Biochemist: The target is YbgC, an acyl-CoA thioester hydrolase from Sphingomonadales.

Its sequence is: METGRADQPADQPTGGRFVGAEHRLPIRVYFEDTDLSGIVYHANYLRFMERARSDMLRLAGVDQRTAHEAGEGAYAVASLAIRYRAPAKLDDALVVITRVTEVRAASVSIHQRVMRGALVLADADVVAALVSPSGRPRRQPRDWIDRFAALVENGVTRP

The starting 65-residue minibinder is: GAKVIIRIDEEKGTINIKISFPDGFIGRVHITLGKDWADGLNAEDVKEFAQQLVDYFIEEHRKLQ

Where does it sit?

Structural biologist: Its third strand pairs with the target strand running from Ala78 to Tyr84, while its second helix lies against the target helix spanning His42 to Glu50. Every structure and binding outcome here is computed, and none is measured.

Biochemist: The start is our incumbent, the design to beat. In its third strand, Ile31 touches target Ile82 and Tyr84. Could I31W cost it some predicted grip?

Structural biologist: Yes, the modelled grip loosens sharply. Trp31 keeps target Tyr84 but loses Ile82, and contacts along the binder's second helix shift. The indole is probably too bulky here.

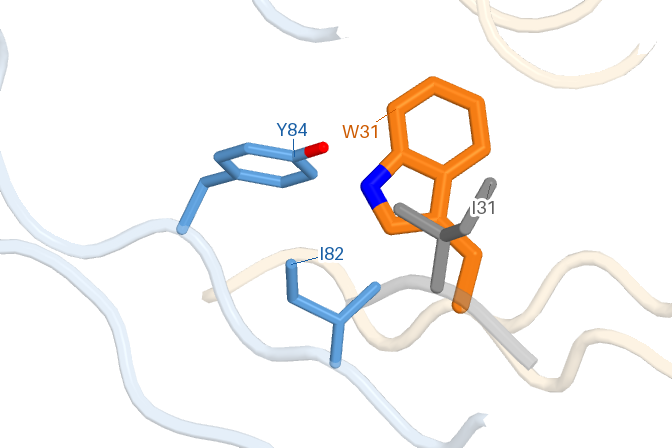
I31W beside target Ile82 and Tyr84, with the old side chain gray, the new one orange and target residues blue. In every panel, a dashed line is a polar contact in that particular model; the text goes by what most predictions agree on, which may be fewer bonds.

Biochemist: One candidate combines F25W, I31L, L33I and L64M. On the binder's strand, Phe25 covers target Ala76, Val77, Ala78 and Val131, Ile31 meets Ile82 and Tyr84, and Leu33 meets Tyr84. Its helical Leu64 touches target Ala76. What is the net predicted effect?

Structural biologist: A large loss in computed binding. Trp25 loses target Val77 and Ile33 only grazes Tyr84, although Leu31 keeps its partners and Met64 adds Val131. Binder Leu53 and Phe57 also shed contacts. Disturbed packing seems likely, but no single mutation can be blamed.

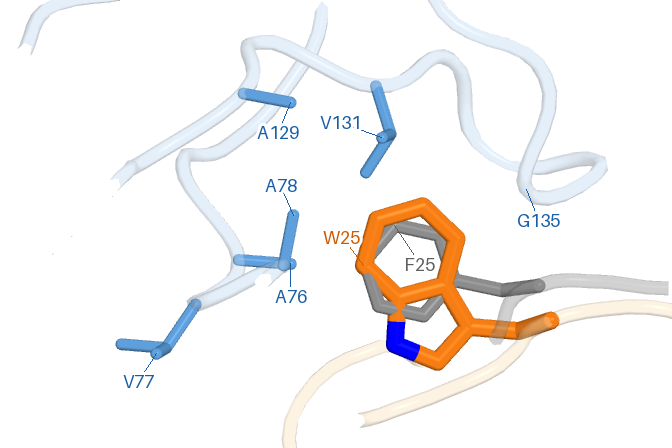
F25W with target Ala76, Val77, Ala78, Ala129, Val131 and Gly135.

Biochemist: Phe57, in the binder's second helix, rests against target Leu46, Val77 and Leu80. Does F57A sacrifice predicted binding strength?

Structural biologist: Yes, predicted strength falls. Ala57 makes no lasting target contact, presumably leaving a hydrophobic gap where the ring bridges the target's helix and strand.

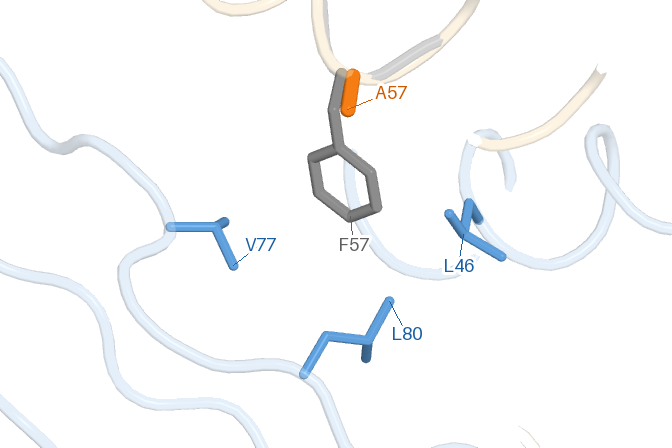
F57A with target Leu46, Val77 and Leu80.

Biochemist: Could F25M, replacing the binder's ring over target Ala76, Val77, Ala78 and Val131, loosen the modelled grip?

Structural biologist: Yes, it is predicted to loosen. Met25 retains only target Ala76. A flexible chain apparently covers this patch less well than a flat ring.

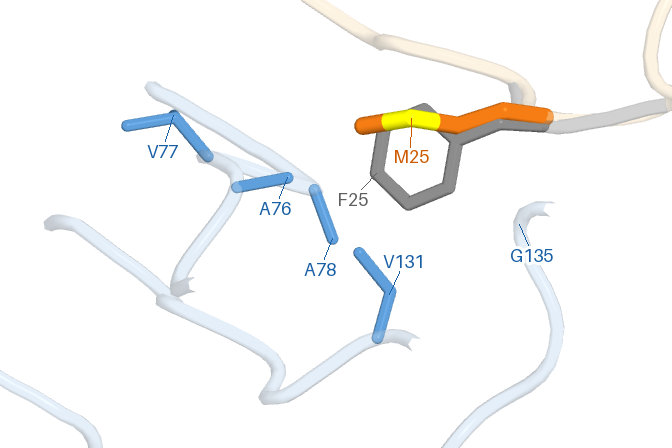
F25M with target Ala76, Val77, Ala78, Val131 and Gly135.

Biochemist: Glu60, on the binder's second helix, sits near the like charge of target Glu50. What is the net effect of E60R?

Structural biologist: Essentially none on predicted binding, so the incumbent stays. Arg60 forms a salt bridge with target Glu50 and a hydrogen bond to the Tyr75 backbone. The cost of desolvating and ordering a long charged side chain may offset those gains.

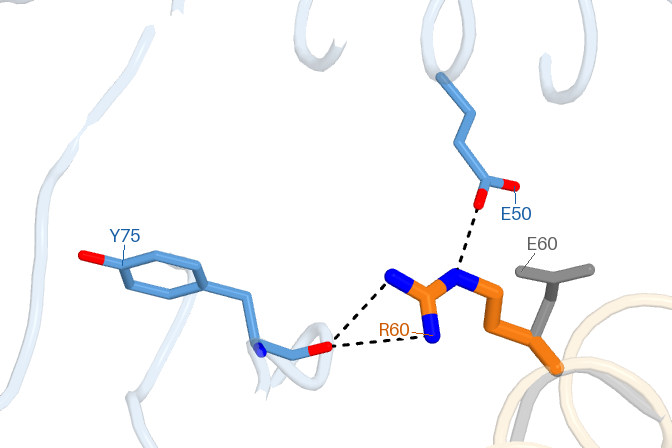
E60R with target Glu50 and Tyr75.

Biochemist: F57W enlarges the binder's ring against target Leu46, Val77 and Leu80. Does that sacrifice computed strength?

Structural biologist: Yes, the candidate is predicted to bind more weakly. Trp57 keeps target Val77 and Leu80 but loses Leu46, and binder Leu53 loses target His42. Shape seems to matter more here than hydrophobic bulk.

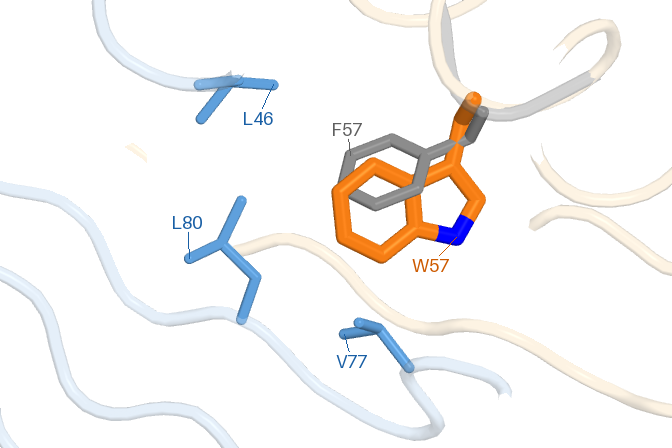
F57W with target Leu46, Val77 and Leu80.

Biochemist: Take H30L, K63N, L64G and Q65F together. Binder His30 pairs its backbone with target Leu80 and Ile82 and touches Ala81. At the binder's C-terminus, Lys63 grazes target His68, Leu64 contacts Ala76, and Gln65 grazes Pro133. Could these cost predicted grip?

Structural biologist: Yes, the modelled grip is far looser. Leu30 preserves the strand contacts, while Asn63 and Gly64 only brush the target. Phe65 reaches a different set of target residues, including Arg53, Leu57, Tyr75, Ile110 and Phe148. That suggests a costly rearrangement, though the mutations' effects cannot be separated.

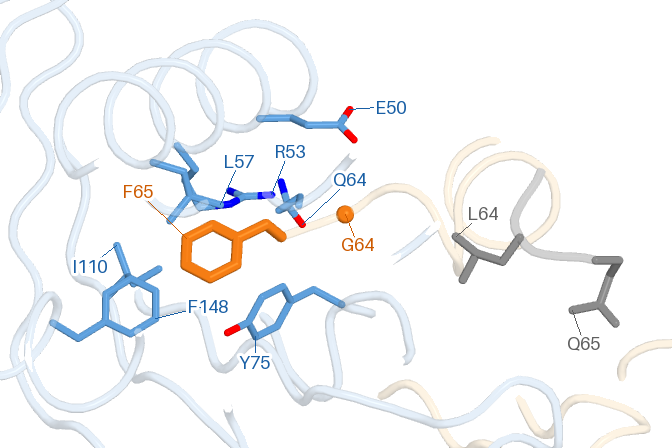
Q65F and L64G, with the old binder overlaid on the new pose, among target Glu50, Arg53, Leu57, Gln64, Tyr75, Ile110 and Phe148.

Biochemist: Back at binder Glu60, beside target Glu50, what is the net effect of E60K?

Structural biologist: No real change in computed binding, and it is not kept. Lys60 makes a salt bridge with target Glu50, as arginine does, so this charge pairing does not appear to limit the design.

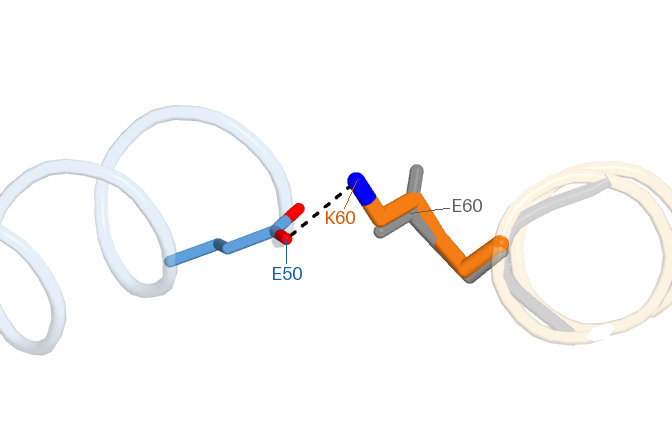
E60K with target Glu50.

Biochemist: Gln52, in the binder's second helix, lightly brushes target Tyr41, His42 and Ala43. Does Q52F sacrifice predicted strength?

Structural biologist: Yes, modelled binding weakens. Phe52 settles against target Ala43, while binder Leu53 loses target His42. The ring may disturb how the helices meet.

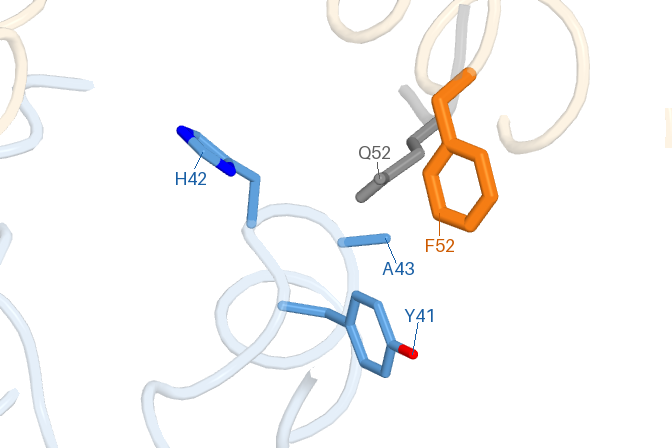
Q52F with target Tyr41, His42 and Ala43.

Biochemist: On the same binder helix, Phe49 contacts target His42 and Tyr84. Could F49V cost some modelled grip?

Structural biologist: No, the predicted grip tightens, and this candidate becomes the incumbent. Val49 keeps only target His42, while binder Gln52 now touches target Tyr41 and hydrogen-bonds to the backbones of His42 and Ala43. The smaller residue may let the helix settle. Those hydrogen bonds also appear in losing candidates such as I31W, so they cannot explain the gain alone.

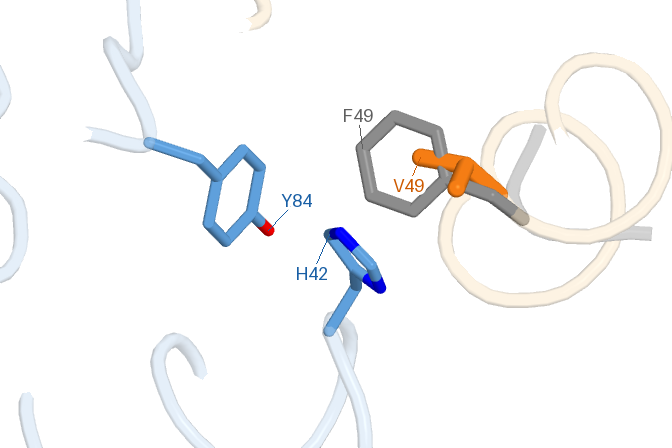
F49V with target His42 and Tyr84.

Biochemist: Add G27V, D36V, D45Q and L53H to that incumbent. Its strand residue Gly27 skims target Val77 and Ala78, its helical Asp36 and Asp45 have no stable contacts, and its Leu53 touches target Leu46, His42 and Ala43. What is the net effect?

Structural biologist: A gain in predicted binding, so all four join Val49 in the new incumbent. His53 lies against target Leu46 and Tyr84 and hydrogen-bonds to that tyrosine. Val27 still only skims the target, Val36 grazes its Arg85 and Pro87, and Gln45 stays clear. Binder Gln52 loses its packing against target Tyr41. Giving Tyr84 a polar partner plausibly helps, but no candidate isolates L53H.

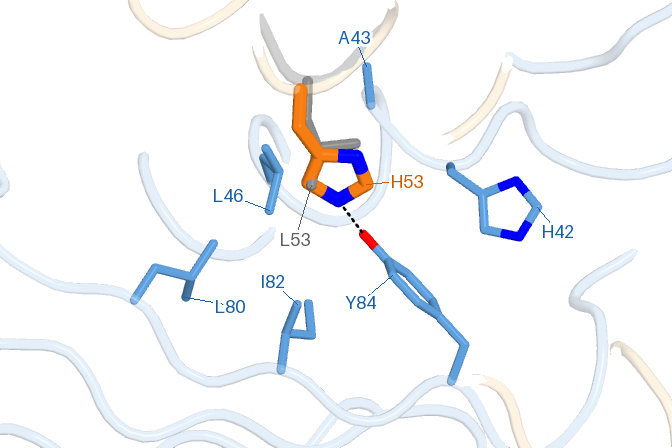
L53H with target His42, Ala43, Leu46, Leu80, Ile82 and Tyr84.

Biochemist: F57Y adds a hydroxyl to the binder's ring facing target Leu46, Val77 and Leu80. Does it sacrifice computed strength?

Structural biologist: No, predicted strength is preserved, and the incumbent stands. Tyr57 keeps the same partners, and binder Tyr56 gains a hydrogen bond to the backbone of target Leu46. Given the alanine and tryptophan results, a six-membered ring seems to fit best.

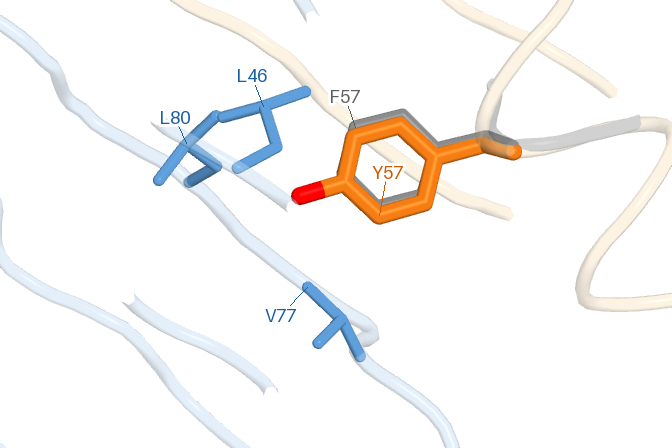
F57Y with target Leu46, Val77 and Leu80.

Biochemist: Asp23, in a binder loop, just reaches target Ser134 and Gly135. Could D23T loosen the predicted grip?

Structural biologist: No, the modelled grip stays about as before, and Asp23 remains. Thr23 leans on target Ser134, a contact probably too peripheral to matter.

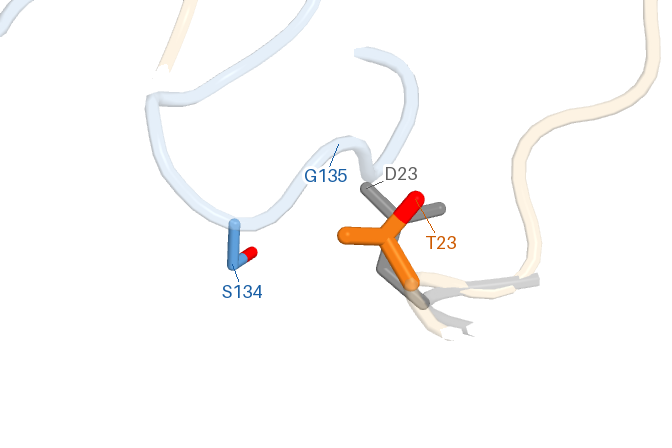
D23T with target Ser134 and Gly135.

Biochemist: Ile26, on the binder's third strand, has only a glancing contact with target Ala78. What is the net effect of I26R?

Structural biologist: No appreciable effect on predicted binding, so it is left out. Arg26 is equally marginal beside target Ala78, suggesting that this side chain points largely away from the interface.

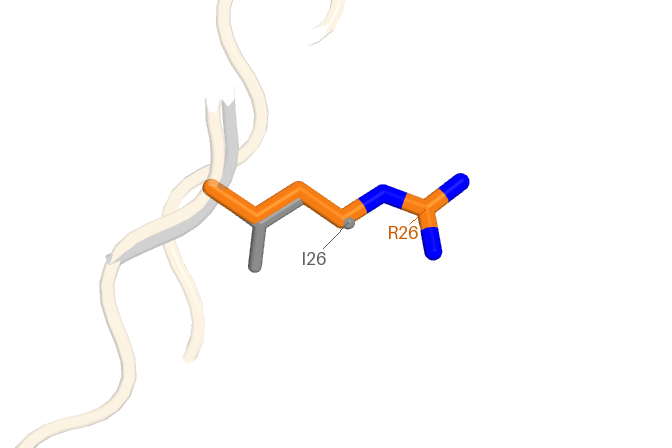
I26R, with no target residue near enough to be drawn.

Biochemist: L64V shortens the binder's helical leucine against target Ala76. Does it sacrifice modelled strength?

Structural biologist: No, computed strength holds, without displacing the incumbent. Val64 touches target Ala74 instead, apparently exchanging one small hydrophobic contact for another.

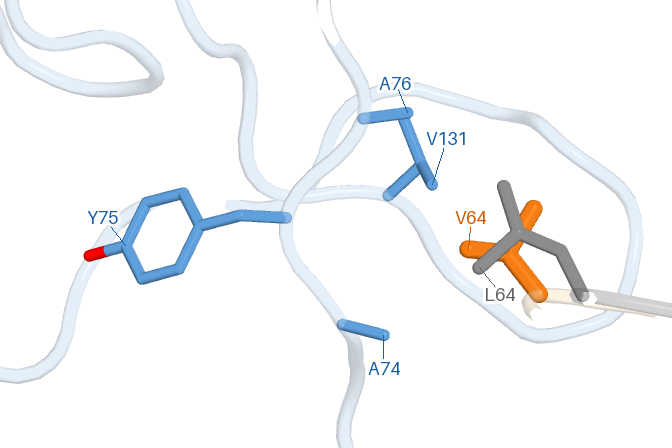
L64V with target Ala74, Tyr75, Ala76 and Val131.

Biochemist: Consider F25E, G34A, F57P and L64Y. Binder Phe25 covers target Ala76 through Ala78 and Val131, and the binder's loop residue Gly34 bonds to the Tyr84 backbone. Binder Phe57 meets target Leu46, Val77 and Leu80, and Leu64 meets Ala76. Could this combination cost predicted grip?

Structural biologist: Yes, the modelled grip loosens greatly, and the incumbent stays. Glu25 hardly reaches the target and Pro57 has no steady contact. Ala34 keeps its backbone bond and adds target Arg85, while Tyr64 touches Ala74. Charge on a hydrophobic patch and proline within a helix are both plausible causes, but neither is isolated.

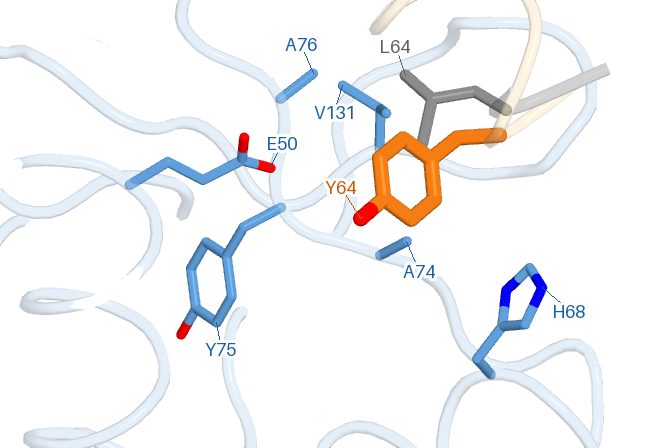
L64Y with target Glu50, His68, Ala74, Tyr75, Ala76 and Val131.

Biochemist: Which candidate comes out best overall?

Structural biologist: The one carrying G27V, D36V, D45Q, F49V and L53H. It is predicted to bind far better than the start, with a confidently modelled interface.

Its sequence is: GAKVIIRIDEEKGTINIKISFPDGFIVRVHITLGKVWADGLNAEQVKEVAQQHVDYFIEEHRKLQ

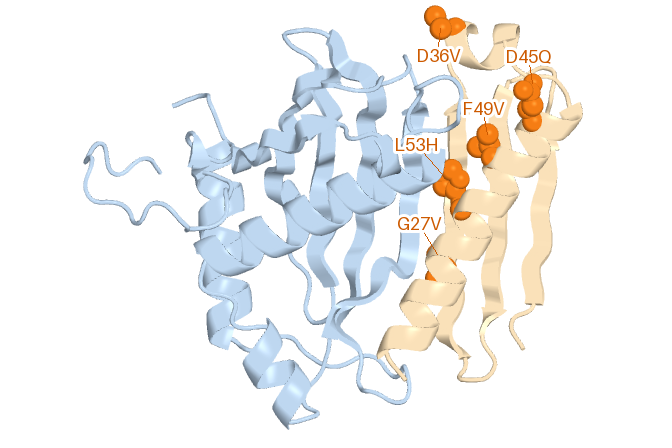
The final complex, with the target pale blue, the binder pale orange and side chains that differ from the start as orange spheres.

Biochemist: So what does this target want from a binder?

Structural biologist: The predictions favor a paired strand flanked by well-fitted hydrophobic side chains. The backbones of binder Arg28, His30, Thr32 and Gly34 bond to target Ala78, Leu80, Ile82 and Tyr84. Binder Trp37 covers target His42 and Tyr84 through Pro87, though no candidate varies it.

On the binder's strand, they favor phenylalanine at 25 and the compact isoleucine at 31. On its second helix, they favor valine over phenylalanine at 49, glutamine over phenylalanine at 52, and phenylalanine or tyrosine at 57. Histidine at 53, bonding to target Tyr84, is supported only as part of a group.

Binder positions 23, 26, 60 and 64 tolerate the single mutations tried, and even a new salt bridge brings no predicted gain. The predictions argue against tryptophan at 31 or 57, against stripping the ring from 25 or 57, and against assuming that more contacts make a better design.